# A minibinder against a Roseateles PEP-CTERM protein

The binder covered a surface made mostly of β-strands and their connecting loops, rich in glycine, alanine and serine and dotted with aromatic and acidic side chains. That surface belonged to a PEP-CTERM protein-sorting domain-containing protein from unclassified Roseateles, and the binder was a three-helix design of 66 residues.

Target sequence: MQFRPLLIAAAALLATSAQAVSYNFNGAIDAGSPSVLGLTFSGSYTVDTTALTGSGFEAVPLSAFSMTFMSVNYTLETGSSADYQDGVFLGLSYASGGPGWLITLNSGSVDASDAFLHYTHAIGAEGSGGYSISAVVPEPESYALMLGGLGLVGFMARRRKS

Starting binder: AEKAEKESSKKYGRRLEKFERKLDRKFKKNPKFKKRIEEIIAKLGFGSKGFKKFAKFLRRILRRRD

Modelled complex:
């Protein structure tokens, strides 16, 4: 039986699935006009970071983007990116706008902790809010817990009881 | 309420200053994003005093040339 080489190879194979990855983000307006304070925004984006060098500022183009704010859907725009500094994720660059309005997602200074959305509209409403990003994951923990529980039960059931 | 609005306005302003300081690097490394901002500014038109201030700020930054 191969023990260590097989386990290392299996872990390496799992770590090499470097395809486009989807993320969720959400936040709330916490600065600006009283009329927009507390309003939330949320969305998702997809990016492939395999071309990152890990040096300097790098803007990696997004391949998908969606955001909802104030019941409006925002979609992918030219120039949208996930931004990195020396391999450290900073947040997003995104801009949409039209007559009398502008919305942007902006990256942070040294990491994504101070990344923010900016919003302004001709009727005098403007605001900004920080956002948090998480990876889109299937529900593998639920399956692992269920299989682990079944395994434990099976192990305990196979113990000889007297 | 007035204290909360004043603090909120200062936080909003600090975020815009941070955005401004990073624009040169961002535009140099992402010229498509620069073009996108230019397209939006061309469409903005007139709005509230706060909106004009932000649009004027972006127009000033974008007039800088490499």

All structures and outcomes here were computed, and none was tested by experiment. Each round mutated the parent sequence, meaning the best binder so far, and only a variant that scored above it took its place. Mutated positions always belong to the binder.

## Round 1: S9M, K22V, K26Q

Together, S9M, K22V and K26Q gave a predicted gain. On helix 1, M9 reached target G32, where serine had made no lasting contact. V22 gave up a hydrogen bond to target S109. Q26 traded lysine's salt bridge with target D83 for a hydrogen bond and kept one to S93. No single mutation could be credited, and all three entered the parent sequence.

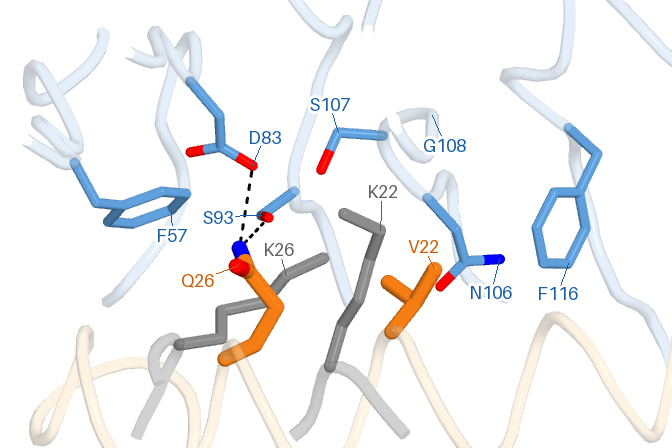
K26Q and K22V near target D83, S93 and N106, with old side chains gray, new ones orange and target residues blue. In every panel, a dashed line is a polar contact in that particular model; the description keeps to bonds found in a majority of the models.

## Round 2: R25A, Q26P, K43H

The modelled interaction got weaker with R25A, Q26P and K43H. Positions 25 and 26 touched target F57 but lost their hydrogen bonds to D83, S93, S107 and G108. Proline, lacking a backbone NH, may also have strained helix 1. Position 43 remained marginal.

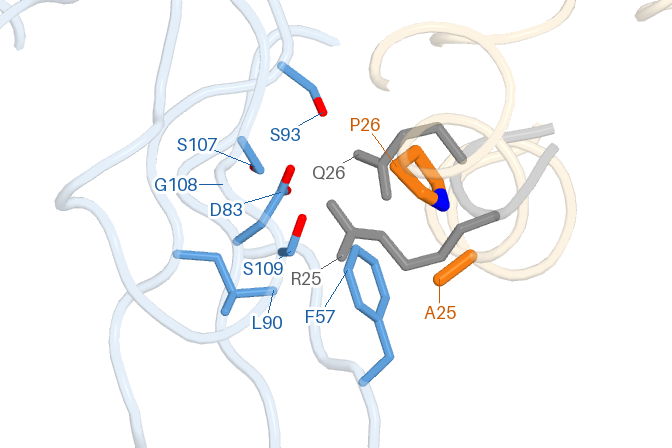
Q26P and R25A beside target F57, D83, S93 and S107.

## Round 3: S8L, R36H, I40N

S8L, R36H and I40N brought a large predicted loss. L8 added contact with target L37. On helix 2, however, H36 lost arginine's salt bridge to target E77, while N40 bonded to the G97 backbone but left A95 and S96. A polar amide probably suited this patch less well than isoleucine.

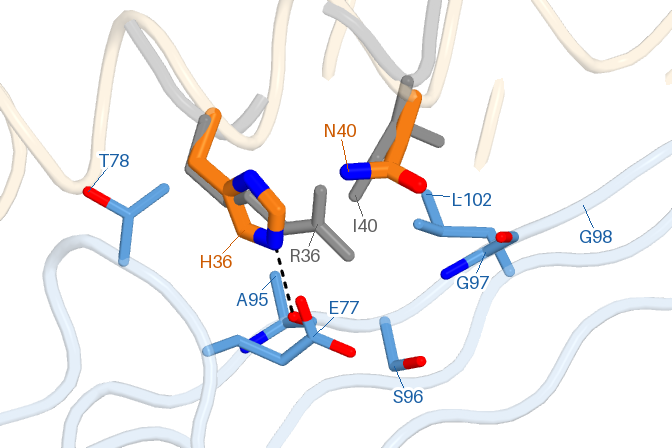
I40N and R36H near target E77, A95, G97 and L102.

## Round 4: Y12F, L58I

The variant with Y12F and L58I scored below the parent sequence. F12 kept the ring's contacts but, without a hydroxyl, lost the hydrogen bonds to target H118 and E126. That seemed the likelier cost, since L58 on helix 3 had only grazed target L102.

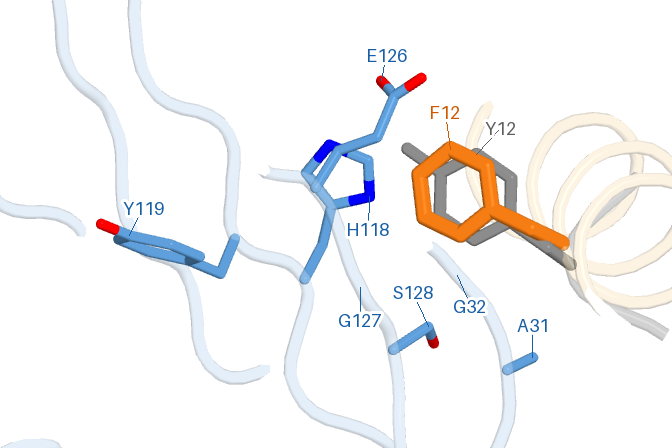
Y12F beside target H118 and E126.

## Round 5: I40S, K43F

Predicted affinity was much lower with I40S and K43F. Isoleucine had covered target A95, S96, G97 and L102, whereas the small serine met only P99. F43 found no stable partner, so its ring apparently replaced none of that packing.

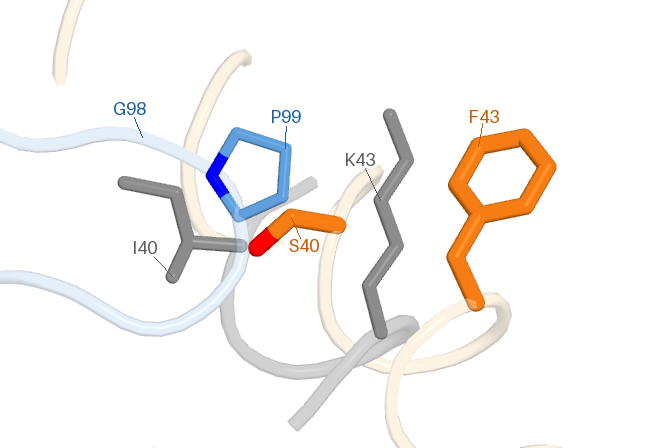
I40S and K43F near target G98 and P99, with the old binder laid onto the new pose.

## Round 6: F19T, K29W, I40A

F19T, K29W and I40A made a poorer predicted binder. On helix 1, T19 left target T104 and N106 and hydrogen-bonded to H118, while binder Y12 lost its hold on that histidine. W29 touched target F57, as lysine had. A40 scarcely reached G97 and L102, again suggesting that position 40 needed nonpolar bulk.

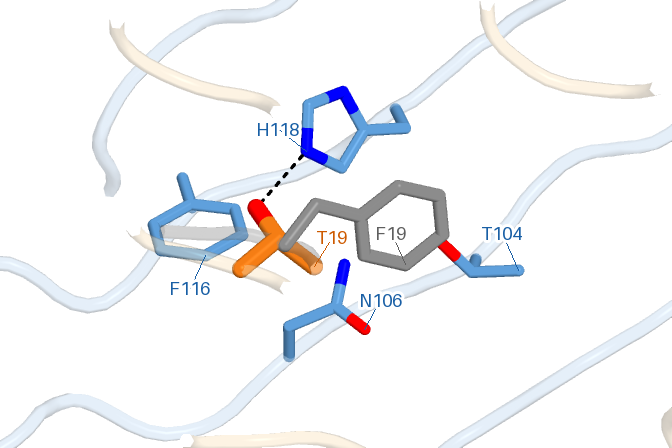
F19T among target T104, N106, F116 and H118.

## Round 7: Y12F, F33Y

Pairing Y12F with F33Y produced a predicted loss. Y33 on helix 2 met the same target residues as phenylalanine (G79, S93, Y94 and A95) and gained no hydrogen bond. F12 again lacked the bonds to target H118 and E126, strengthening the case for tyrosine's hydroxyl there.

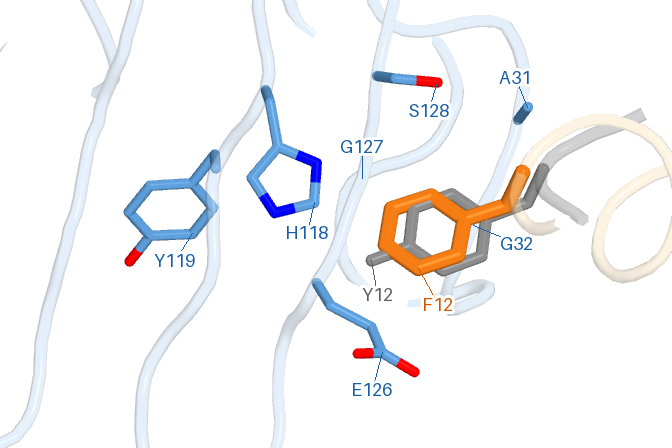
Y12F near target H118, E126 and S128.

## Round 8: F33W, R36V

With F33W and R36V, the modelled interaction was weaker. The larger W33 reached target T104 but left G79. V36 touched only T78, forfeiting the E77 salt bridge and a hydrogen bond to the A95 backbone. Nearby, binder N30 lost its bond to target G79.

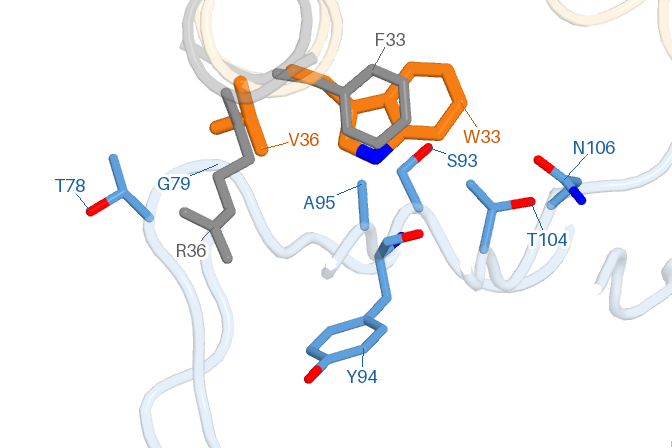
F33W and R36V near target T78, G79, A95 and T104.

## Round 9: K18R, Q26R, R36F

K18R, Q26R and R36F scored far below the parent sequence. R18 preserved lysine's salt bridge to target D114, and R26 formed one with D83 while losing the S93 bond. F36 lay against target E77, T78 and A95, but a ring could offer neither arginine's charge nor its hydrogen bond, a plausible source of the loss.

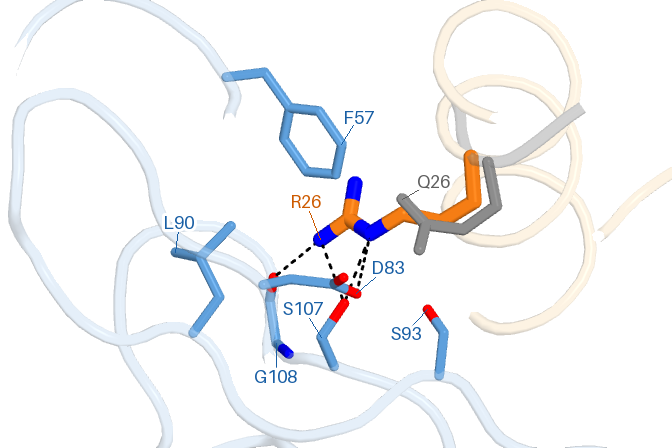
Q26R beside target F57, D83 and S107.

## Round 10: Y12W, F19L, F51Y

A large predicted loss followed Y12W, F19L and F51Y. W12 lost contact with target G32 and both of tyrosine's hydrogen bonds, so a bigger ring seemed no substitute. L19 left target T104 and H118. On helix 3, Y51 kept its neighbours and added a bond to the target W101 backbone.

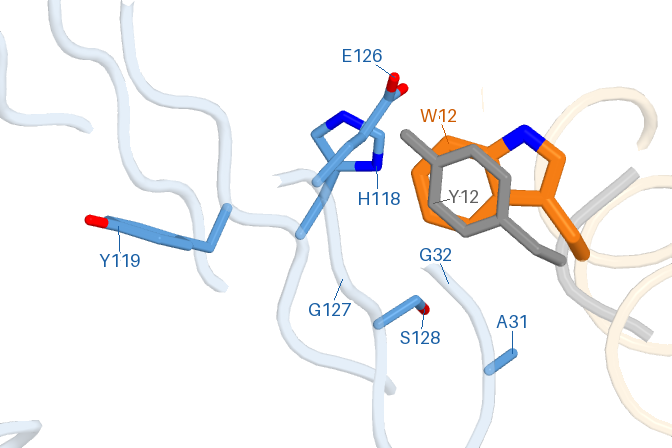
Y12W among target A31, H118, E126 and S128.

## Round 11: R15N, G47P

Predicted affinity fell with R15N and G47P. On helix 1, the shorter, neutral N15 still bonded to target S128 but lost the D30 salt bridge and the contact with F116. P47 may have reshaped its loop, because neighbouring binder S48 lost a backbone bond to target A122.

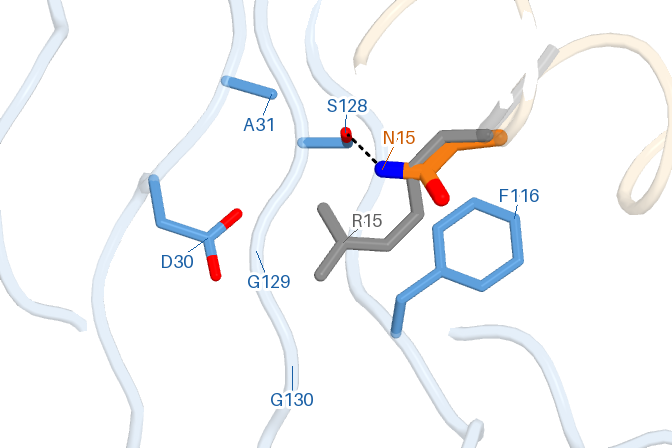
R15N near target D30, F116 and S128.

## Round 12: L44F, S48M, F51Y

The combination of L44F, S48M and F51Y was a poorer predicted binder. F44 lost leucine's backbone bond to target G100, and M48 lost serine's bonds to A122. Y51, well seated in round 10, now only brushed the target. Three larger side chains may have crowded this corner.

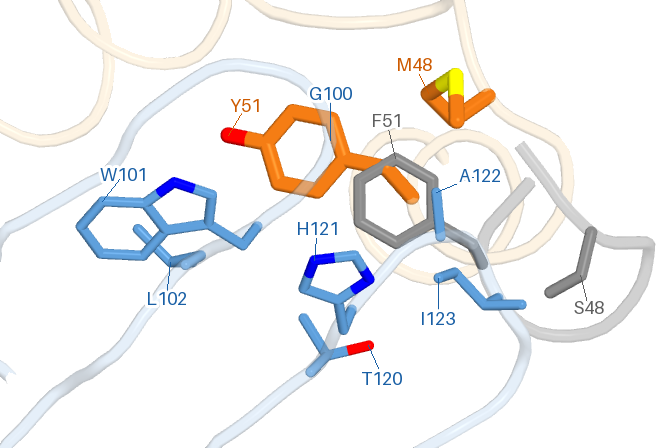
F51Y and S48M near target W101, T120 and A122.

## Round 13: R15L, R25N

R15L and R25N made the modelled interaction much weaker. L15 could neither pair with target D30 nor hydrogen-bond to S128. N25 lost the contacts with target F57, S107 and G108. Both positions probably benefited from arginine's reach and hydrogen-bond donors.

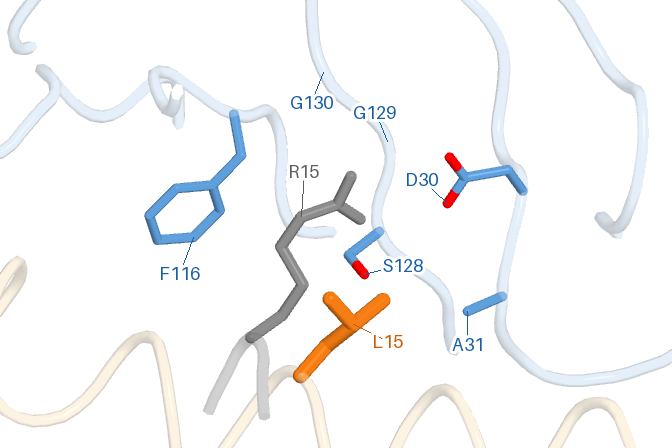
R15L near target D30, A31 and S128.

## Round 14: I40R, L58N

The I40R and L58N variant scored far below the parent sequence. R40 gained a salt bridge to target E77 but left A95, placing a charge where a hydrocarbon had been. N58 made no lasting target contact and may have disturbed the binder's own helix packing.

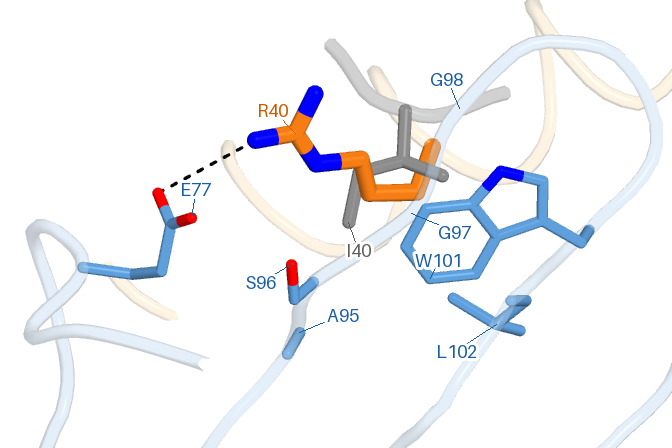
I40R near target E77, G97 and L102.

## Round 15: F19S, F54T

Predicted affinity was higher with F19S and F54T. S19 retained only target F116, and T54 on helix 3 kept H118 and T120 but left L102. Elsewhere, binder M9 reached target S33, and V22 and R25 engaged S109. Smaller side chains may have let the helices settle differently, though the contacts did not clearly explain the gain. Both mutations joined the parent sequence.

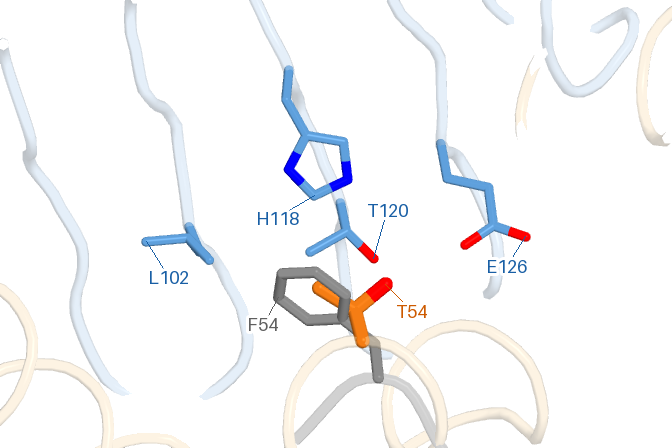
F54T beside target L102, H118 and T120.

## Round 16: Y12F, R36A, K43V

Y12F, R36A and K43V caused a large predicted loss. F12 lacked the bonds to target H118 and E126, and A36 lost those to E77 and A95. The binder shifted, bringing A36 to target G98 and V43 to A122, perhaps because two polar anchors had gone at once.

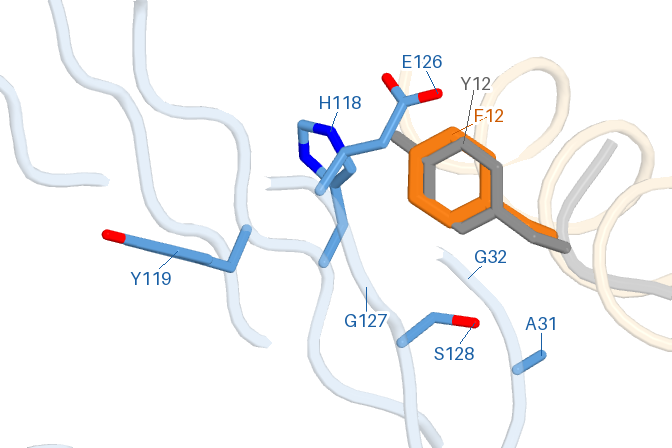
Y12F among target G32, H118 and E126.

## The resulting design

The best design came from round 15 and carried S9M, F19S, K22V, K26Q and F54T. It was a far better predicted binder than the start, with a confidently modelled interface.

Final binder: AEKAEKESMKKYGRRLEKSERVLDRQFKKNPKFKKRIEEIIAKLGFGSKGFKKTAKFLRRILRRRD

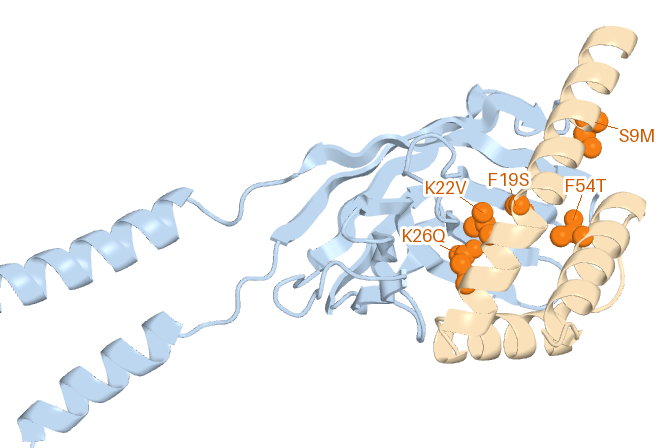
The whole final complex, with the target pale blue, the binder pale orange and side chains that differ from the start as orange spheres.

## What this target wants from a binder

Because mutations always came in groups, these preferences are inferences. On helix 1, the predictions favored tyrosine at 12, bonding to target H118 and E126, and arginines at 15 and 25, reaching target D30 and the loop around G108. Neutral glutamine served at 26.

On helix 2, they favored phenylalanine at 33 over target Y94 and A95, arginine at 36 against E77, and a branched hydrophobic residue at 40 over G97 and L102. Further along, binder L44 and S48 supplied backbone bonds, and F51 rested against target W101 and T120.

The predictions disfavored removing the hydroxyl at 12, replacing those arginines, putting tiny or polar residues at 40, and enlarging 44, 48 and 51 together. Prolines at 26 and 47 also appeared only in predicted losses. More contact was not always preferred: small polar residues at 19 and 54, introduced together, scored above two phenylalanines.